The site on this Streptococcus DUF2625 family protein poses a mixed chemical problem: aromatic and aliphatic side chains lie among many acidic residues and a few lysines, so a binder must cover nonpolar surface without stranding charges. The binder was a nanobody, numbered here sequentially rather than by an antibody scheme. All structures and outcomes were computed, and no affinity was measured.

Target sequence: MKNILIKFETSNNAIDYRIDNEELLNGDNCEDTFDVNSISEIFGYITINRYLKILGNDPNFGLKWANNIYGNSYDKTSLLVAYDIFGGLFVIKDYQFGGEQIWYFAPDTMNWENLEITYKSFIKWICTDEFSLFYSDFPIEYIYSQSIKIEKDEVLLIYPYLWSKEYKTGVPSINVIPFKELFELNQDIYRQL

Starting nanobody: QVQLVETGGGLVQAGGSLRLSCATSGFTSDIFLSGWYRQAPGKERELVASIFKSGRTKYADSVKGRFTISRDNAKNTISLEMNSLKPDDTAVYYCNIYLSSDLEDSNWGQGTQVTVSS

Computed backbone of the complex, before any changes:
Amino acid sequence: MKNILIKFETSNNAIDYRIDNEELLNGDNCEDTFDVNSISEIFGYITINRYLKILGNDPNFGLKWANNIYGNSYDKTSLLVAYDIFGGLFVIKDYQFGGEQIWYFAPDTMNWENLEITYKSFIKWICTDEFSLFYSDFPIEYIYSQSIKIEKDEVLLIYPYLWSKEYKTGVPSINVIPFKELFELNQDIYRQL
Amino acid sequence: QVQLVETGGGLVQAGGSLRLSCATSGFTSDIFLSGWYRQAPGKERELVASIFKSGRTKYADSVKGRFTISRDNAKNTISLEMNSLKPDDTAVYYCNIYLSSDLEDSNWGQGTQVTVSS
């Protein structure tokens, strides 16, 4: 597991994390095990490039908190493992039944996409230079140019909506809101489409 | 051994079209991410287009609306349809892939020359 910290520190992505269980990190195991149980027991959270949050064992804003929101509103058989500040969701589909594939809810299309990778591959992918390509159509540079502070449970409401035709015609307005509020808004819109 | 072979390059007049193809072989894993990059003399290699296994595509601003990336998973080929070509598109074009089995290692072809005359 210490090899994961080397990957985080040598990555060109800005990776911010909190270690909540250091003894699990310092074990003799040289095996590269990047499963959800291992990551979520070691880390409170992992944040990538200020826009993606991988959920860990944070008692207030971790995996359990996020899945109470996700499962109560939508799908108790799948596991939400990460979300982004744009309203994107990353879930292990049918996790309760042994599902292994990551599905992505795309806030710019309002569709679910099967990424056809495992959680292990997902963790390796966020360390690569190519990871940022996934977000190249999102207003990352504009957001970085703003003095926007995003707290542990916060995301961005972007208007015009990313999925709308009007989004392309100007400078969007950006408001910081709780994850729960954006999630519920997007699920309401998704059900009506 | 992973092999990538680009074809379809050549000389074309401005306003013309070319279709590049990348044949991939030597692996059993799925392709997670495919891309076309280009490098003009004296410049850094730059992304032109990419396509994820999910079908999500990304394009450099300079080629949006003119270029289309696509993949054929049955044939393990990645294609780049280039329309409305400009002299500034002149470069060696490289395909690359990242396999689901090893997302940390990129695999590159040898490149194909595209030259756009005025």

Edited positions belong to the binder. Each mutant was compared with the parent, the best design up to that point.

## Mutant 1: L33K

L33 in CDR1 packed against target E130. The lysine mutant ranked lower, with no reliable pose. Despite the nearby acid, this position may need a nonpolar side chain.

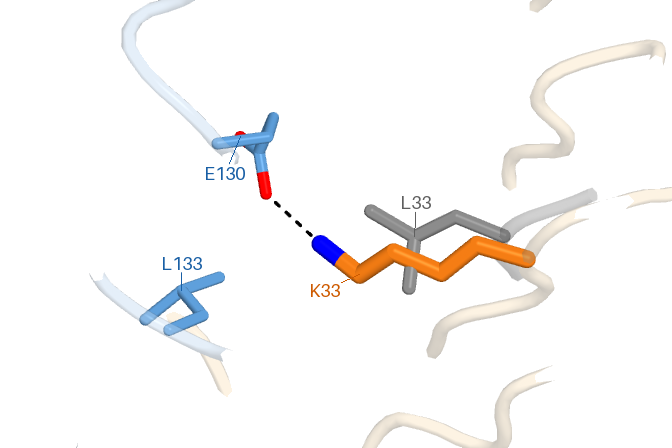
L33K near target E130 and L133, with the old side chain gray, the new one orange and target residues blue. Throughout, dashed lines are the polar contacts of just the one model drawn; the text counts only contacts that most of the models share.

## Mutant 2: F52A

F52 in CDR2 lay against target W125, L133 and F134. With alanine, predicted binding was greatly reduced. No dependable pose emerged, probably because a methyl group could not cover this hydrophobic patch.

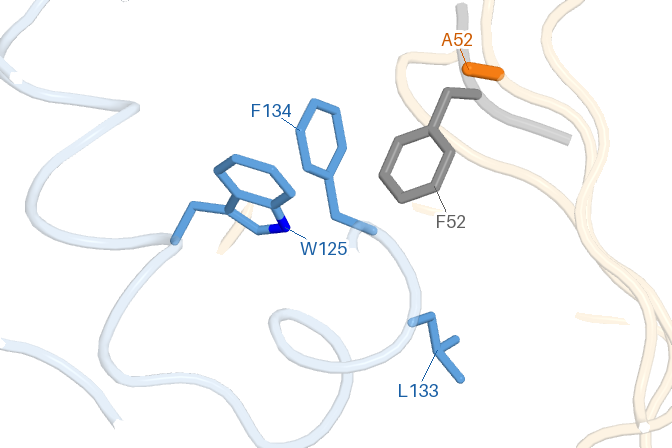
F52A beside target W125, L133 and F134.

## Mutant 3: S54G

S54 in CDR2 only grazed target E113, N114 and L115. Glycine came out ahead in the prediction and was carried forward. It made no stable contact, while binder K58 exchanged target F134 and D137 for S136. These contacts did not explain the gain, although glycine may have eased the loop's conformation.

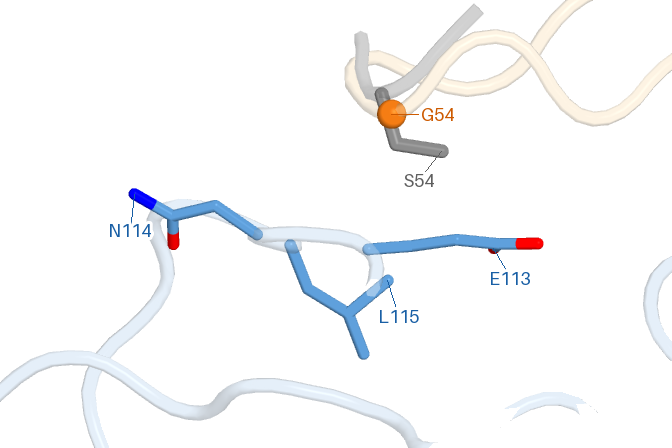
S54G near target E113, N114 and L115.

## Mutant 4: F52E

Glutamate replaced the ring contacting target W125, L133 and F134. The modelled interface deteriorated sharply, leaving no trustworthy pose. Burying a carboxylate in this patch was probably costly.

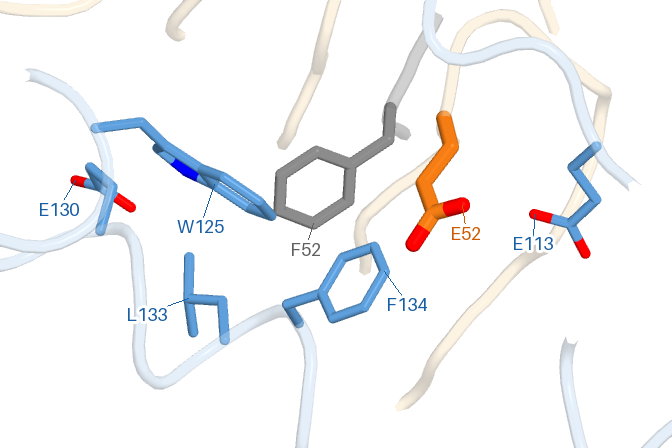
F52E among target W125, E130, L133 and F134.

## Mutant 5: E104L

E104 in CDR3 formed a salt bridge with target K7. The leucine mutant ranked far lower and could not be placed with confidence. Losing the charge pair may have destabilized this binding arrangement.

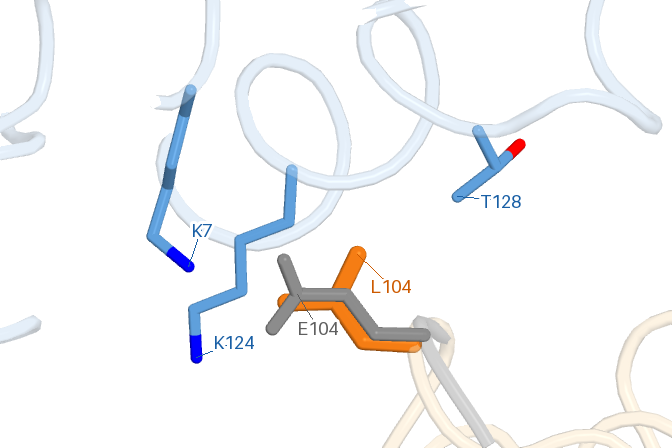
E104L near target K7, K124 and T128.

## Mutant 6: F52H and S100Q

F52 covered the hydrophobic patch, while S100 in CDR3 brushed target E116, I117 and S121. Together, the edits were predicted to diminish binding greatly. No reliable pose remained. Histidine's polarity was a plausible cause, but neither edit was tested alone.

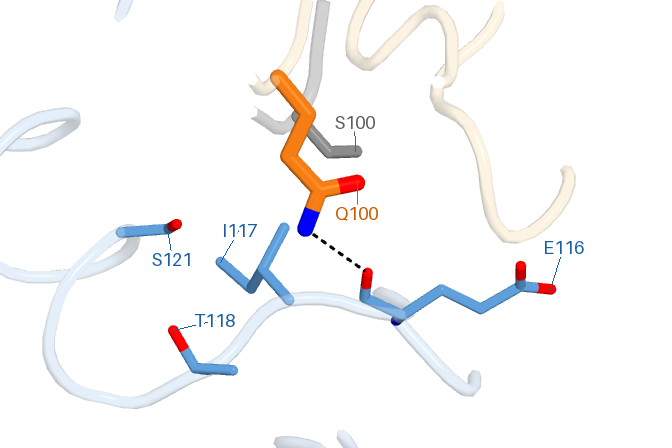
S100Q near target E116, I117, T118 and S121.

## Mutant 7: F52W

Tryptophan enlarged the ring facing target W125, L133 and F134. Predicted binding was essentially unchanged, and the parent was retained. W52 kept L133 and F134 but lost W125, while binder L47 gained L133. Extra hydrophobic bulk was apparently tolerated without benefit.

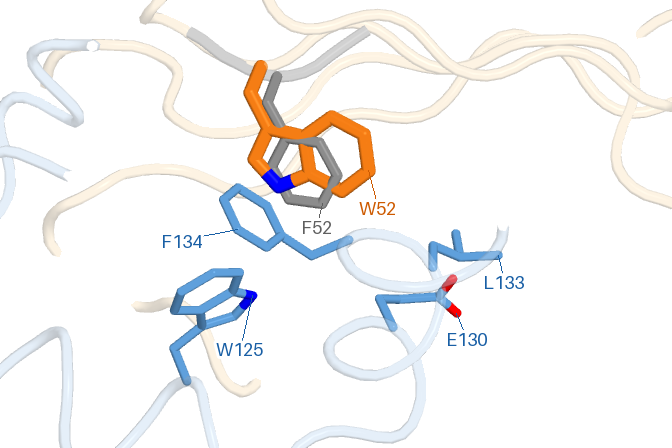
F52W beside target W125, L133 and F134.

## Mutant 8: F32L

F32 in CDR1 rested on target L115, I117 and W125. Leucine came out far behind in the prediction. Of these, it retained only I117, and the pose shifted, separating binder L33 from target E130 and F52 from L133. The smaller side chain probably supported the parent's pose poorly.

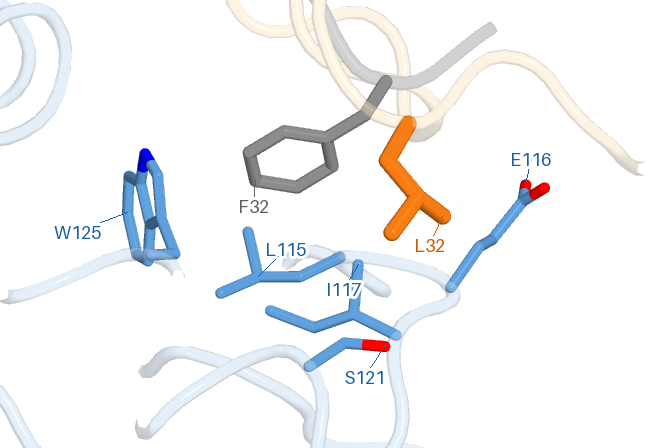
F32L near target L115, I117 and W125.

## Mutant 9: F32D and Y98K

F32 contacted target L115, I117 and W125, while Y98 in CDR3 packed against and hydrogen-bonded to target E130. The modelled interface improved greatly, and this mutant became the parent.

In a shifted pose, D32 kept I117 and hydrogen-bonded to target S121, while K98 lay against target T128 and formed a salt bridge with E130. The framework also engaged: binder Y37 hydrogen-bonded to E130, and L47 packed against D129 and E130. This new arrangement probably outweighed the lost aromatic packing, though neither edit could be credited alone.

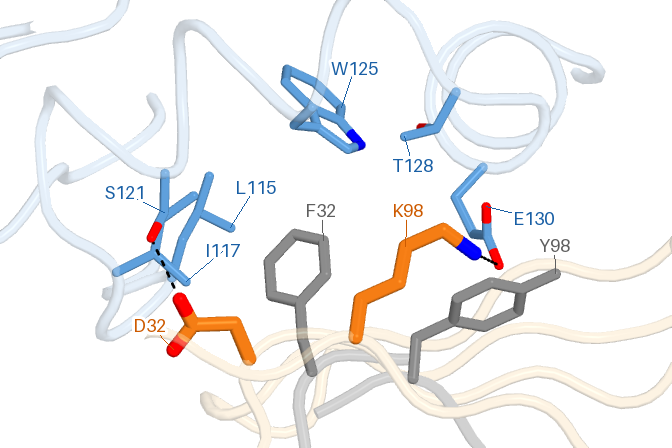
F32D and Y98K with target I117, S121, W125, T128 and E130.

## Mutant 10: K98E

K98 touched target T128 and paired with E130. After charge reversal, the mutant ranked about level with the parent and was not kept. E98 paired with target K124 instead, suggesting that either charge could find a partner here. Binder E104 lost its salt bridge to target K7, so that pair appeared dispensable in this setting.

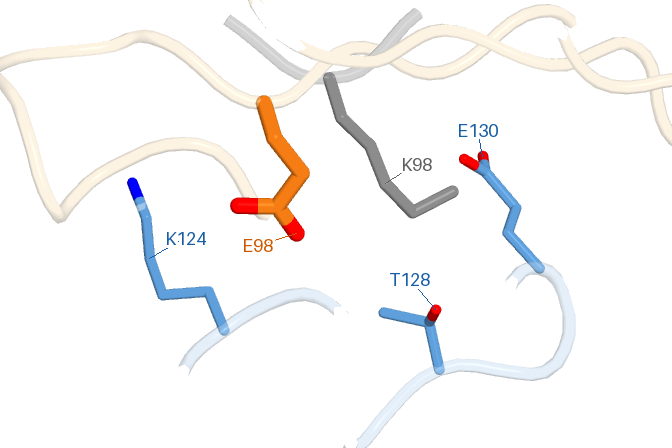
K98E among target K124, T128 and E130.

## Mutant 11: K58S

K58 in CDR2 packed against target L133 and F134 and formed a salt bridge with D137. Serine was predicted to boost binding and was carried forward. S58 kept only L133, but binder S50 gained target E130 and R56 gained L115. The shorter side chain may have let CDR2 settle closer.

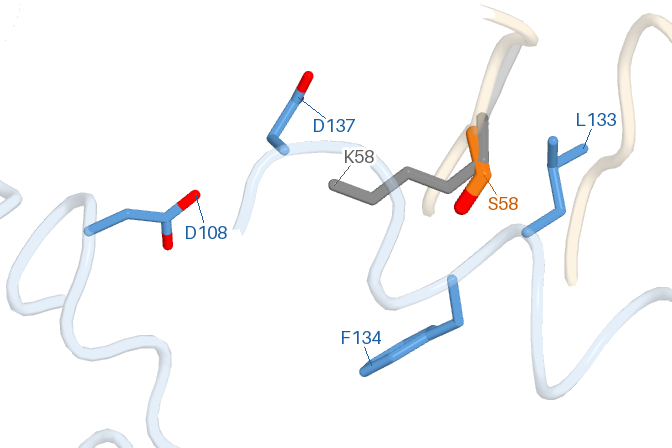
K58S near target L133, F134 and D137.

## Mutant 12: D32T and F52L

D32 touched target I117 and hydrogen-bonded to S121, while F52 now contacted L115, I117, W125 and F134. Predicted binding hardly moved, so the parent stood. T32 merely grazed I117, and L52 kept L115 and W125. In this pose, neither the hydrogen bond nor the aromatic ring seemed essential.

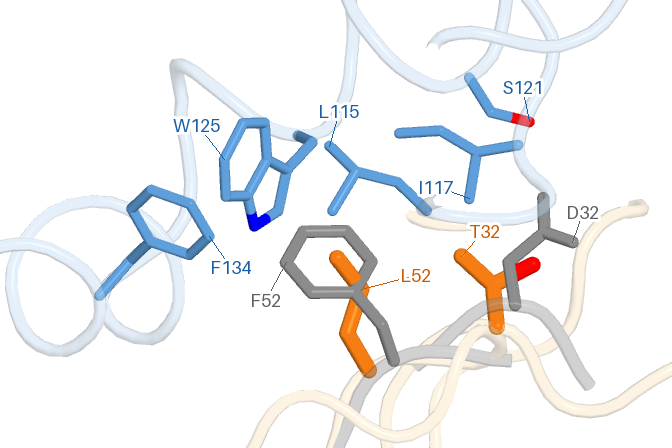
D32T and F52L with target L115, I117, S121, W125 and F134.

## Mutant 13: G54I and R56M

G54 shared a backbone hydrogen bond with target L115. R56 in CDR2 lay along target Y104, E113, L115 and F134, forming a salt bridge with E113. The double mutant ranked far lower. I54 touched target E116 but lost the backbone bond, while M56 lost the salt bridge and L115. Either loss could have been responsible.

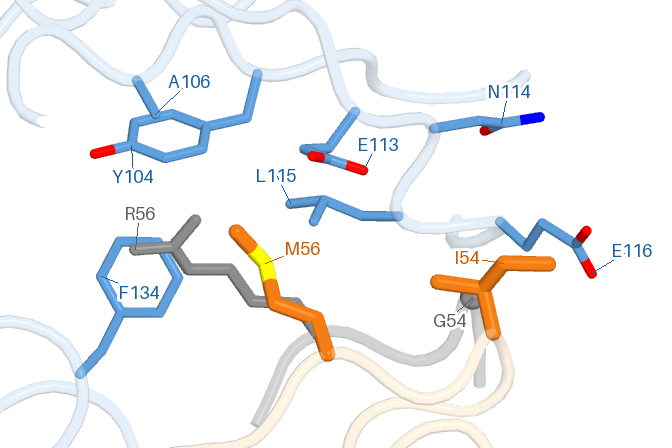
G54I and R56M near target Y104, E113, L115, E116 and F134.

## Mutant 14: L103I

L103 in CDR3 packed against target S121, K124 and W125. Isoleucine came out about even in the prediction and was not adopted. It kept S121 and K124 but lost W125, suggesting some latitude in side-chain shape.

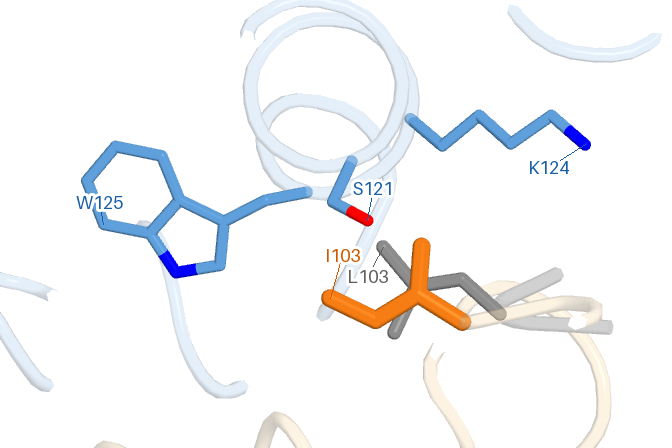
L103I beside target S121, K124 and W125.

## Mutant 15: K53N

K53 in CDR2 rested against target E116. Asparagine left the modelled interface about as good, and lysine was retained. N53 preserved the packing and hydrogen-bonded to the E116 backbone, so a positive charge seemed unnecessary.

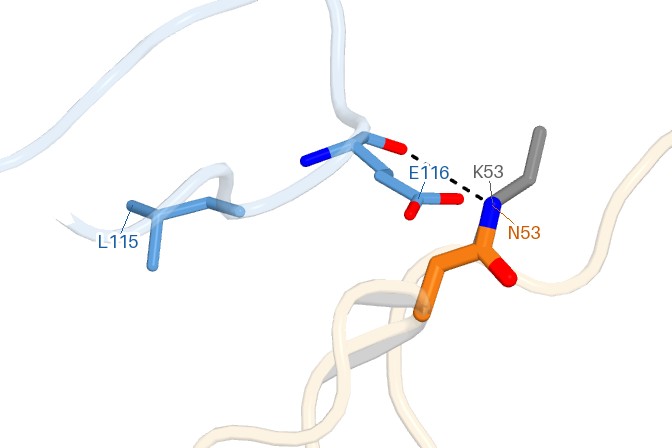
K53N near target L115 and E116.

## Mutant 16: N96Y

N96 in CDR3 made only glancing contact with target E130. The tyrosine mutant ranked similarly to the parent and was set aside. Y96 packed against and hydrogen-bonded to E130, but binder Y37 switched its hydrogen bond to target D129. Contacts were apparently redistributed without net gain.

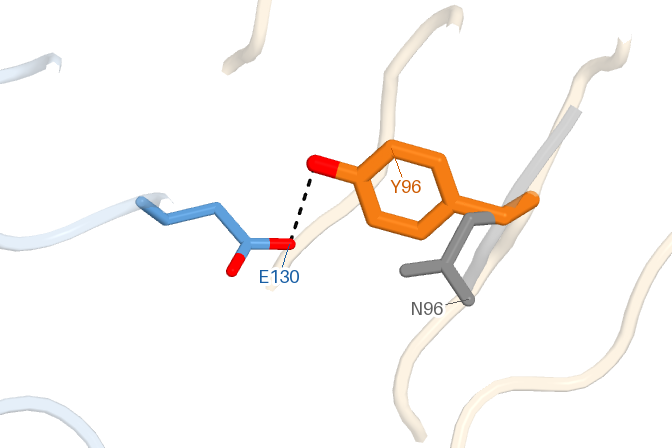
N96Y beside target E130.

## Mutant 17: D32F and F52Y

D32 contacted target I117 and S121, and F52 covered L115, I117, W125 and F134. With both edits, predicted binding was reduced. F32 regained W125, and Y52 hydrogen-bonded to W125 and the target's E130 backbone. However, the pose shifted, and binder Y37 and L47 lost their contacts with D129 and E130. That loss may have outweighed the new bonds, although the edits were not separated.

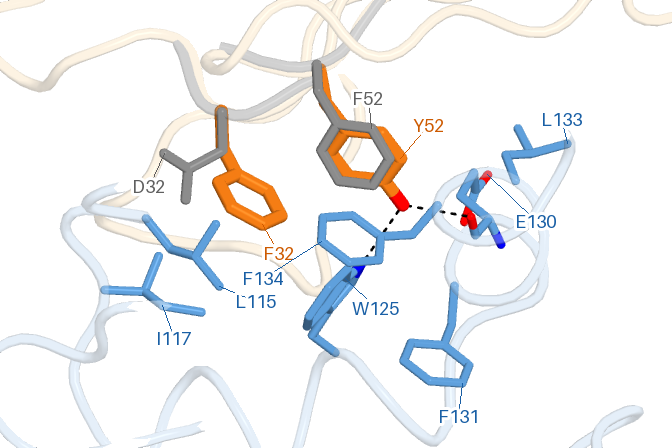
D32F and F52Y, with the old binder laid onto the new pose, near target I117, W125, E130 and F134.

## Mutant 18: L33I

L33 still packed against target E130. With isoleucine, predicted binding was roughly unchanged, and the parent was kept. I33 retained E130 and added target W125, consistent with either aliphatic residue fitting here.

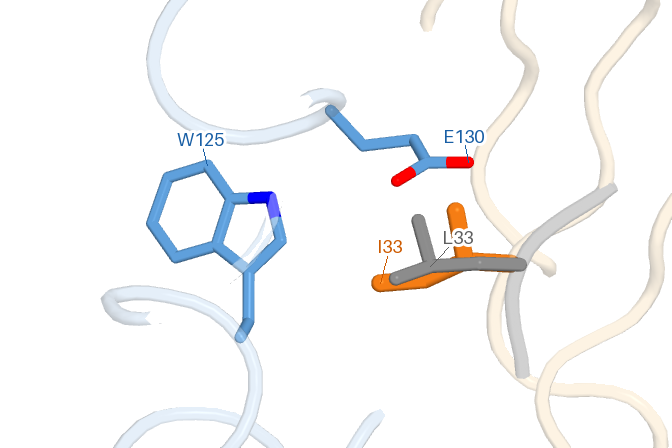
L33I beside target W125 and E130.

## What the predictions favor

The best design was mutant 11, which carried F32D, S54G, K58S and Y98K. It ranked far higher than the starting nanobody, with a confidently predicted interface.

Final nanobody: QVQLVETGGGLVQAGGSLRLSCATSGFTSDIDLSGWYRQAPGKERELVASIFKGGRTSYADSVKGRFTISRDNAKNTISLEMNSLKPDDTAVYYCNIKLSSDLEDSNWGQGTQVTVSS

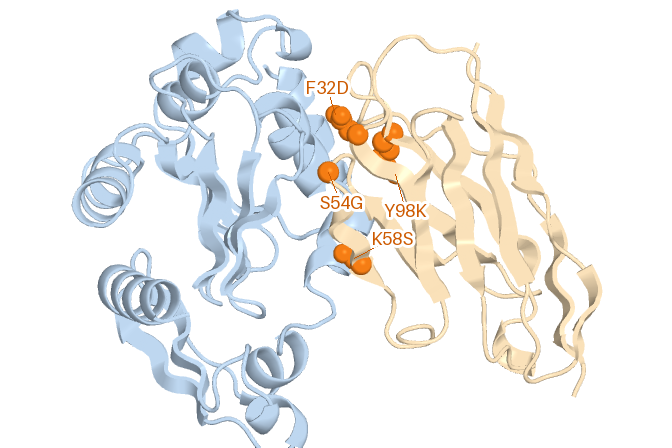
The final complex, with the target pale blue, the binder pale orange and side chains differing from the start as orange spheres.

The predictions favored a substantial hydrophobic side chain at binder position 52, covering target W125 and F134. Phenylalanine served, tryptophan was tolerated, and so was leucine alongside D32T. Binder positions 33 and 103 suited leucine or isoleucine.

Around this core, the favored pose surrounded target E130 with binder Y37, L47 and K98. It came with a small polar residue at position 32 and a charged one at 98, where either sign was accepted. In CDR2, the predictions preferred serine to lysine at 58 and supported keeping G54 against the target's L115 backbone, together with R56 paired to E113.

The changes to avoid were alanine or glutamate at 52, lysine at 33 and, at least in the earlier pose, leucine at 32 or 104. The combinations F52H with S100Q, G54I with R56M, and D32F with F52Y were also disfavored. Added hydrogen bonds did not by themselves improve predicted binding, and the overall seating of the nanobody appeared to matter more.